# Shaping a helical minibinder against a bacterial GIY-YIG protein

A histidine, whose ring can both pack and form hydrogen bonds, sat on a strand within the site studied here. The target was a bacterial protein of the GIY-YIG nuclease superfamily, and the binder was a 94-residue minibinder that approached it with two helices.

Target sequence: MKFVVYLLISENNKRTYIGSSDDIVRRIREHRRREVKSTKGFGNFKYHILEHTNNLTEAREREKYWKTTTGRRKLRKFFNKIVK

Starting binder: SEEEREEEIEIKKFLIRSLLKWIIEEDKKGSTEKFEKRALENLKYREKKALKAIKKHPELKEFYIKKFEKAAKKVKNPKIKKLLEEIIKELKSQ

The two are predicted to dock like this:
Amino acid sequence: MKFVVYLLISENNKRTYIGSSDDIVRRIREHRRREVKSTKGFGNFKYHILEHTNNLTEAREREKYWKTTTGRRKLRKFFNKIVK
Amino acid sequence: SEEEREEEIEIKKFLIRSLLKWIIEEDKKGSTEKFEKRALENLKYREKKALKAIKKHPELKEFYIKKFEKAAKKVKNPKIKKLLEEIIKELKSQ
């Protein structure tokens, strides 16, 4: 089963969420319907795909990476490039 | 709802764009065996999803063909390029 590691950016550009899914269409729909507690307050969020992975284990490893100090630094550079 | 249908289509478009962008960018850095394997596996998986998506949303056919054609022109790795050309041929036969 192929997974994606994805980024959500809240409408006001102040909050981010990193997750992974093997059915990103369904998962984004769940976020839109406010069925995910951590993103209920995001409003009309934007989404981006960070990585395509081969399996759940790899997806969890990459999700963890993006939450490290190094990963957060790369994420901030990416965020500044797209948000300004 | 119609909004949900439109977002489903846009997400499917984005999935293909992001995969192909990743493949093109990594291919430029030089193809490792690990990258090649991952790229080939993801392409085959996403081709299967694209074929199903066209049946549900026929307007996606031209989008997929155009994006795969653009990627095939840019990718240097011969195995990945060959698979992209095979995918284009399969999509056009639909």

Nothing was measured in the laboratory; every structure and outcome was computed. In each round, a script made substitutions in the best design so far, the incumbent.

## Round 1. E4A, E7D and E41R

The binder's Glu4, Glu7 and Glu41 formed salt bridges with target Arg33, Arg32 and Lys2, respectively. Following E4A, E7D and E41R, the target was predicted to be bound worse than by the starting design. No reliable pose emerged. Placing arginine opposite a lysine may have caused repulsion, although the three effects could not be separated.

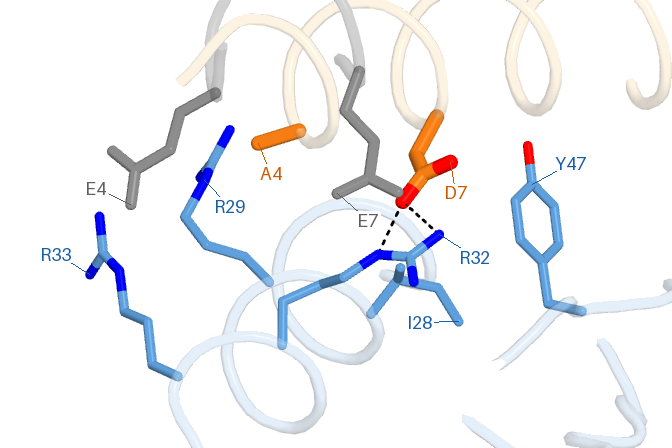
E7D and E4A near target Arg29, Arg32 and Arg33, with old side chains gray, new ones orange and target residues blue. Each close-up shows one of several predicted models, with close polar atoms joined by dashes; the description keeps to bonds found in a majority of the models.

## Round 2. L15E

Leu15, on the binder's first helix, rested against target Ile24 and Ile49. With L15E, the binder was expected to bind less avidly. Its placement became uncertain, probably because a carboxylate is costly to bury between hydrophobic side chains.

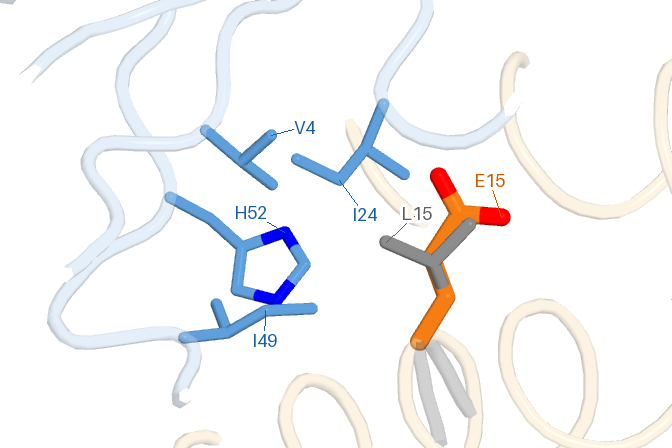
L15E beside target Ile24, Ile49 and His52.

## Round 3. E8K, K12I and S18A

The binder's Glu8 and Lys12 flanked target Val25, Glu8 also paired with target Arg29, and Ser18 hydrogen-bonded to target His52. Introduced together, E8K, K12I and S18A were a predicted setback for binding. The complex was not confidently modelled. Either the charge reversal opposite Arg29 or the missing hydroxyl could have contributed.

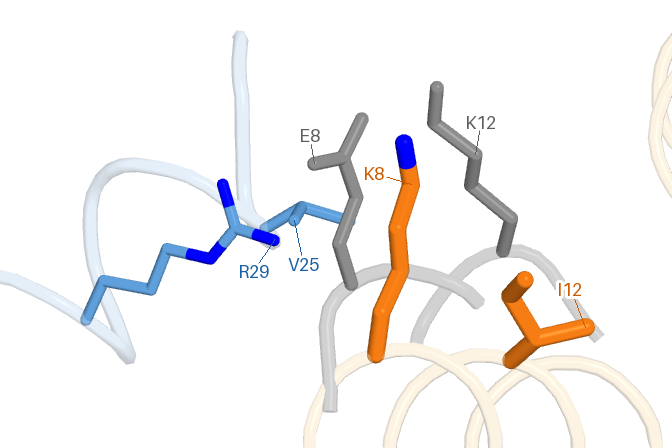
E8K and K12I near target Val25 and Arg29.

## Round 4. E4K, S18Y and L19V

The binder's Glu4 met target Arg29 and Arg33, while Ser18 and Leu19 engaged target His52. Following E4K, S18Y and L19V, binding was computed to be weaker than the incumbent's. No dependable arrangement was found. Lysine may have repelled the arginines, and tyrosine may have crowded the histidine.

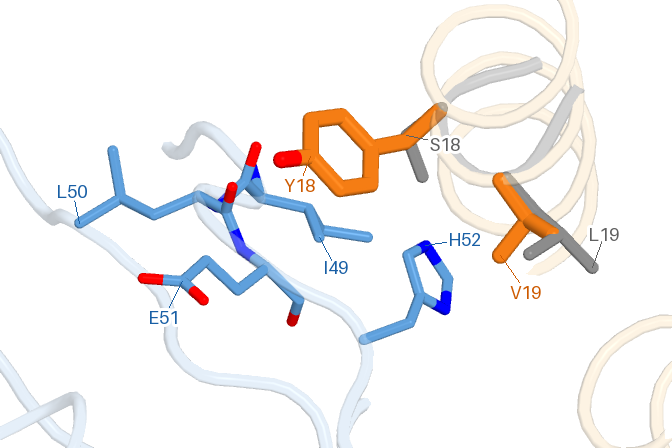
S18Y and L19V near target Ile49 and His52, with the variant laid onto the earlier design's pose.

## Round 5. S18I, N42S and R46Q

The binder's Ser18 and Asn42 hydrogen-bonded to target His52 and Asn54, respectively, and Arg46 grazed target Val4 and His52. With S18I, N42S and R46Q, the binder was predicted to hold the target less well. The pose was unresolved, so disrupted hydrogen bonding remained only a possible cause.

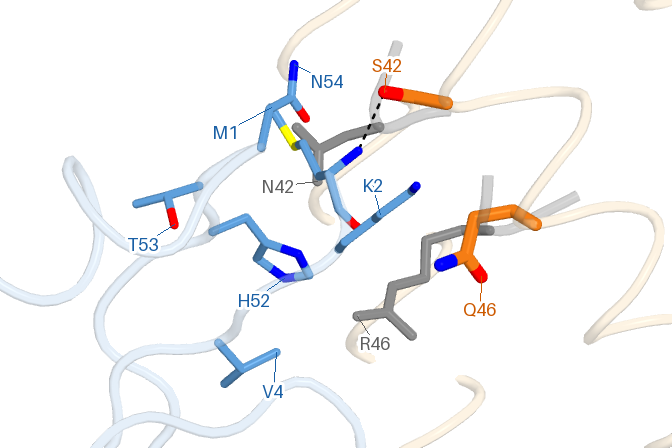
N42S and R46Q near target Val4, His52 and Asn54.

## Round 6. E4I, E7Q and F14E

The binder's Glu4 and Glu7 paired with target Arg33 and Arg32, and Phe14 lay against target Ile49. In this binder, E4I, E7Q and F14E amounted to a large predicted improvement, and the variant became the incumbent.

Both salt bridges disappeared, with Ile4 and Gln7 only brushing target Arg29 and Arg32. Glu14 packed against target Tyr47 and Ile49, the binder's Ile11 reached target Ile24, and the Leu15 backbone gained a hydrogen bond to target His52. The first helix may have seated better, but no single substitution could be credited.

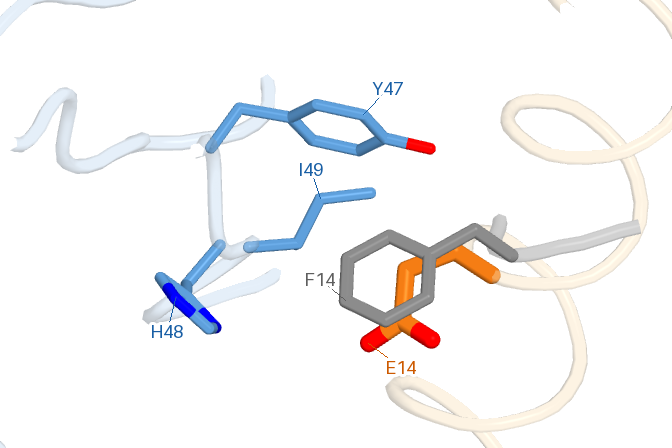
F14E beside target Tyr47, His48 and Ile49.

## Round 7. E8I, E14K and R38Y

The binder's Glu8 touched target Val25, and Glu14 touched Tyr47 and Ile49. On the second helix, Arg38 formed salt bridges with target Glu51 and Glu58 and bonded to the His52 backbone. Following E8I, E14K and R38Y, the target was predicted to be bound far worse.

Ile8 packed on target Val25 and Arg29, Lys14 bonded to the Tyr47 backbone, and Tyr38 lay along His52, Thr53 and Asn54. These contacts apparently could not offset the losses, which included the Arg38 salt bridges and the Leu15 backbone bond.

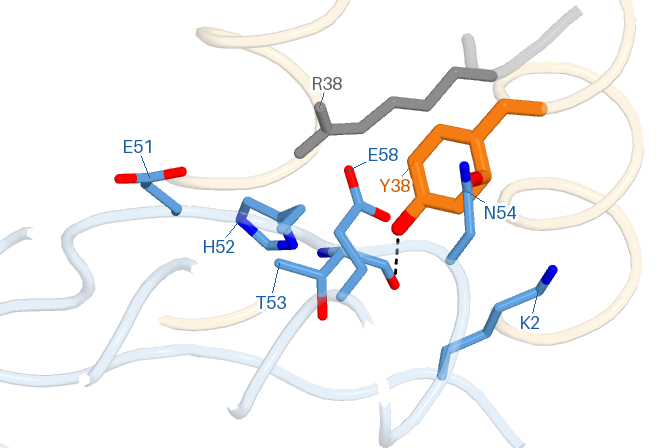
R38Y near target Glu51, His52, Thr53, Asn54 and Glu58.

## Round 8. R38H, E41Q and Y45S

On the binder's second helix, Arg38 paired with target Glu51 and Glu58, Glu41 paired with Lys2, and Tyr45 covered Met1 and Lys2. With R38H, E41Q and Y45S, the binder was expected to bind far less avidly. No trustworthy pose remained, perhaps because this helix lost charge pairing and aromatic packing at once.

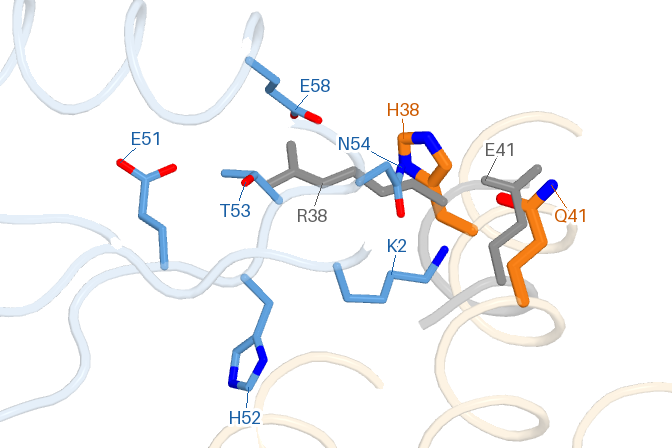
R38H and E41Q near target Lys2, Glu51 and Glu58.

## Round 9. E14Y, L15S and S18I

The binder's Glu14, Leu15 and Ser18 all contacted target Ile49, and the latter two also bonded to target His52. Introduced together, E14Y, L15S and S18I were a large predicted setback. The binder could not be placed with confidence. Loss of the leucine's hydrophobic bulk was a plausible contributor, consistent with round 2.

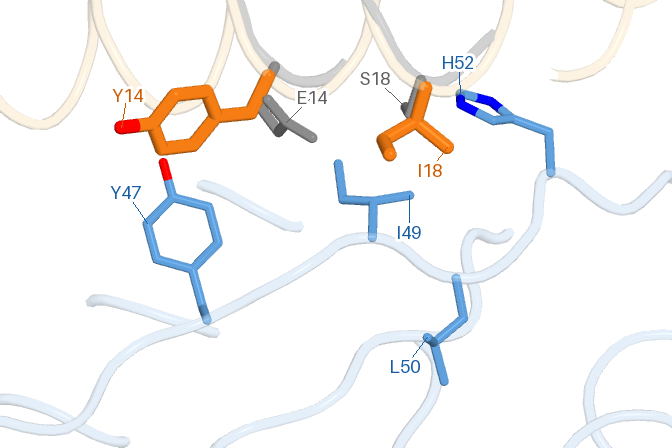
S18I and E14Y near target Tyr47, Ile49 and His52, with the variant laid onto the earlier design's pose.

## Round 10. I4M, E14Q and R38Q

The binder's Ile4 skimmed target Arg29, Glu14 lay on Tyr47 and Ile49, and Arg38 engaged Glu51, Glu58 and the His52 backbone. Following I4M, E14Q and R38Q, modelled binding fell below the incumbent's.

Met4 packed on target Arg29, while Gln14 kept only Tyr47. Gln38 preserved the backbone hydrogen bond but could form no salt bridges, suggesting that charge mattered there.

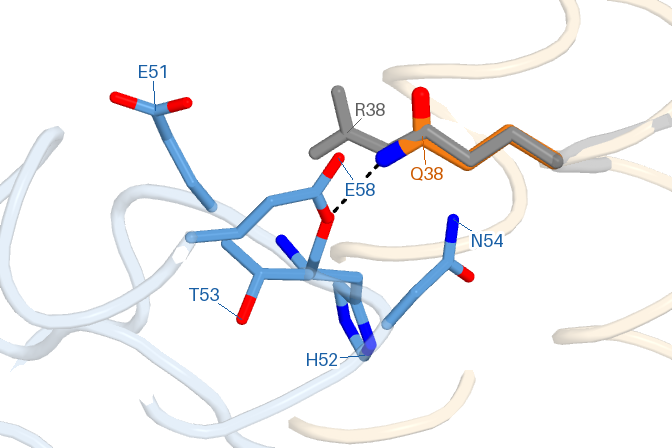
R38Q near target Glu51, His52 and Glu58.

## Round 11. R46Q

The binder's Arg46 made only marginal contact with target Lys2, Val4 and His52. With R46Q alone, the binder was predicted to bind far less avidly.

Gln46 still grazed His52, and the binder's Lys12 lost its packing on target Val25. These small changes did not explain so large an effect; the arginine may have supported the binder's own structure.

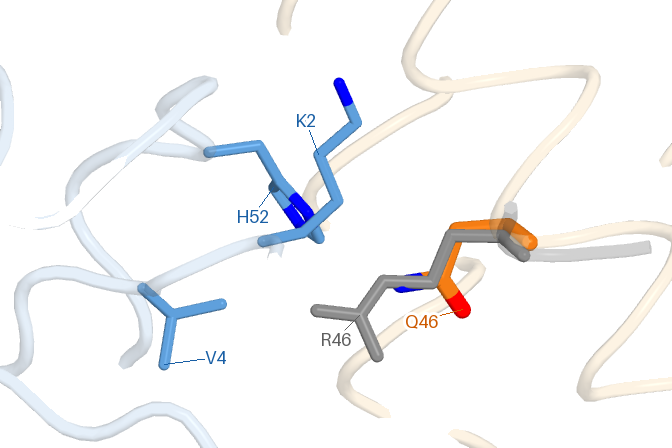
R46Q near target Lys2, Val4 and His52.

## Round 12. E41S

The binder's Glu41 formed a salt bridge with Lys2, in a loop at the target's N-terminus. Introduced into this binder, E41S was a predicted improvement and was carried forward.

Ser41 hydrogen-bonded to the same lysine. A short polar side chain may have met it with less loss of flexibility, though the contacts alone did not establish why it was preferred.

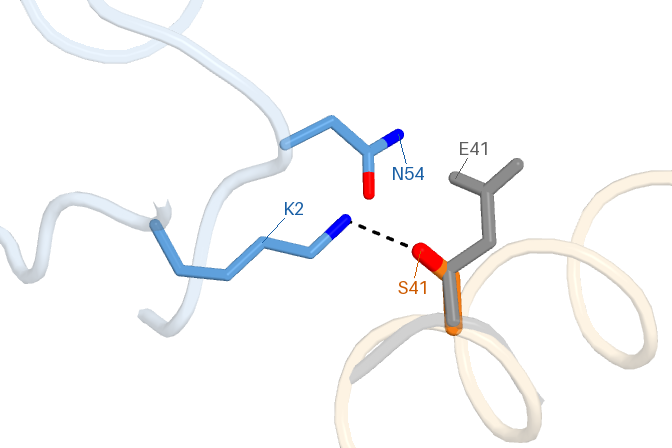
E41S near target Lys2 and Asn54.

## Round 13. L15D, S18T and S41E

The binder's Leu15 packed on target Ile24 and Ile49, Ser18 bonded to His52, and Ser41 bonded to Lys2. Following L15D, S18T and S41E, the target was predicted to be bound far worse. No credible pose was obtained. The variant undid the previous gain and again set an acid against the target's isoleucines, probably a poor match.

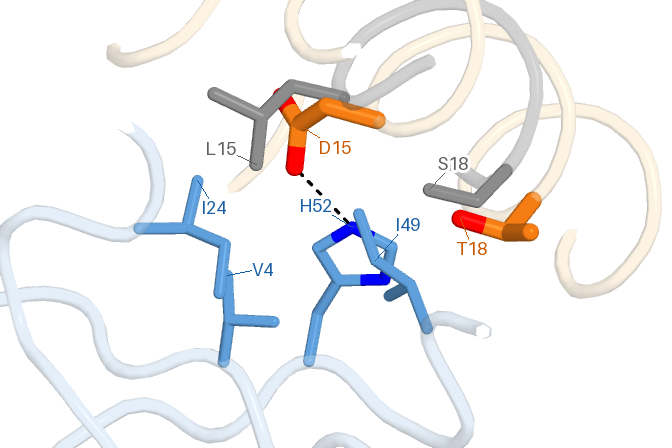
L15D and S18T near target Ile24, Ile49 and His52.

## Round 14. L15A, S18T and N42L

The binder's Leu15 and Ser18 shared target Ile49 and His52, while Asn42 touched target Lys2 and bonded to Asn54. With L15A, S18T and N42L, the binder was expected to hold the target much more weakly.

Thr18 kept the serine's contacts, and Leu42 packed on target Lys2 and His52. The binder's Arg46 gained packing on His52, while Leu19 lost its backbone bond to it. Ala15 retained its backbone bond but no longer reached the target's isoleucines, a likely source of the decline.

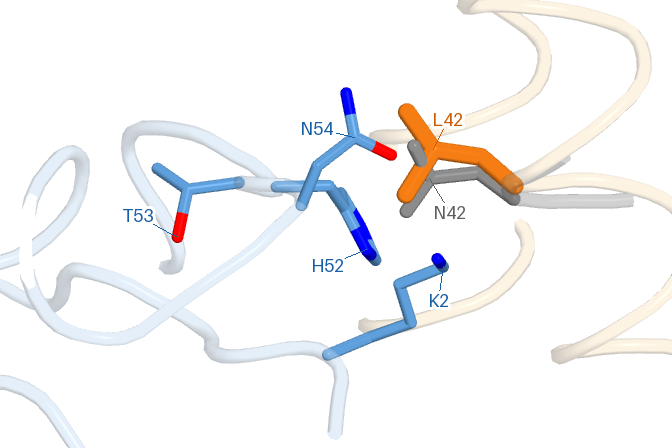
N42L near target Lys2, His52 and Asn54.

## Round 15. E14L, R38E and Y45F

The binder's Glu14 contacted target Tyr47 and Ile49, Arg38 paired with Glu51 and Glu58, and Tyr45 covered Met1 and Lys2. Together, E14L, R38E and Y45F were a large setback for computed binding.

Leu14 kept both partners, but Phe45 lost target Met1 and the binder's Ile11 lost target Ile24. Glu38 lay close to target Glu58, probably replacing attraction with repulsion.

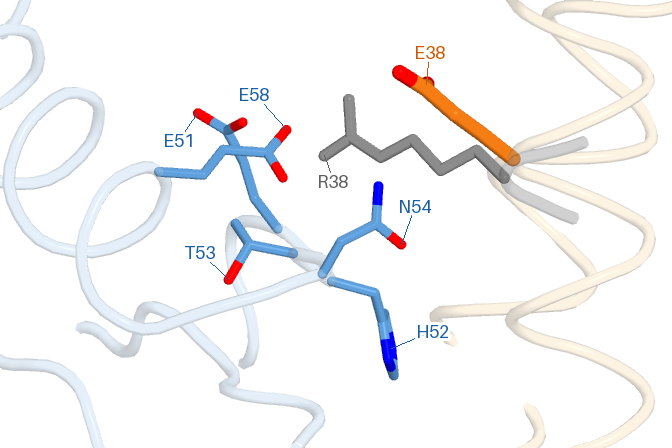
R38E near target Glu51, His52 and Glu58.

## Round 16. I4E, E14D and N42L

The binder's Ile4 brushed target Arg29, Glu14 packed on Tyr47 and Ile49, and Asn42 touched Lys2 and bonded to Asn54. Following I4E, E14D and N42L, the target was predicted to be bound better, and the variant became the incumbent.

Glu4 restored the salt bridge to target Arg33, Asp14 hydrogen-bonded to Tyr47, and Leu42 packed on Lys2 and His52. The binder's Gln7 settled against target Arg32, although Ile11 lost Ile24. The new polar bonds may have helped, but the contributions were not isolated. The leucine's presence here suggested that it had not been the main liability in round 14.

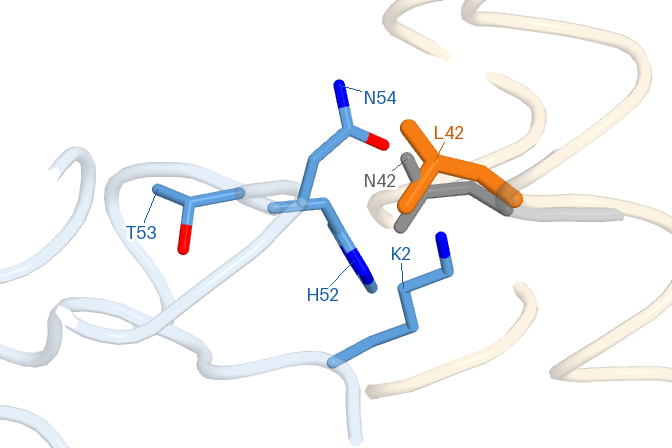
N42L beside target Lys2, His52, Thr53 and Asn54.

## What the predictions favored

The design from round 16 was the best overall, with a confidently modelled interface and far better predicted binding than the start. Its net substitutions were E7Q, F14D, E41S and N42L.

Final binder: SEEEREQEIEIKKDLIRSLLKWIIEEDKKGSTEKFEKRALSLLKYREKKALKAIKKHPELKEFYIKKFEKAAKKVKNPKIKKLLEEIIKELKSQ

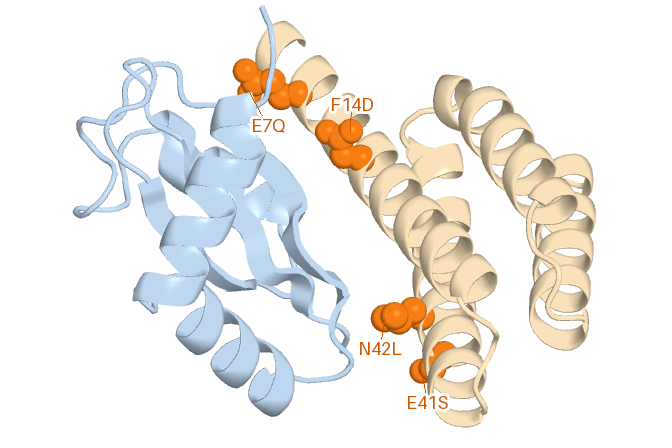
The final complex, with the target pale blue, the binder pale orange and side chains that differ from the start as orange spheres.

The predictions favored a hydrophobic center, with binder Ile11 against target Val25, Ile28 and Tyr47, and Leu15 against Ile24 and Ile49. Every variant with an acidic or smaller residue at position 15 fared worse. Target His52 was held by the binder's Ser18, Leu19, Leu42 and hydrogen bonds from Leu15 and Arg38. A small hydroxyl side chain appeared to suit position 18, and a short acid near target Tyr47 suited position 14, although neither was tested alone.

Around this center, the favored binder placed arginine at position 38 opposite target Glu58, with serine at 41 and tyrosine at 45 against target Lys2. Glutamates at 4 and 8 and glutamine at 7 faced the target's arginine-rich helix, though the salt bridges from 4 and 7 were dispensable. The predictions argued against like charges across the interface, against shrinking or charging Leu15, and against replacing Arg38 or the seemingly peripheral Arg46.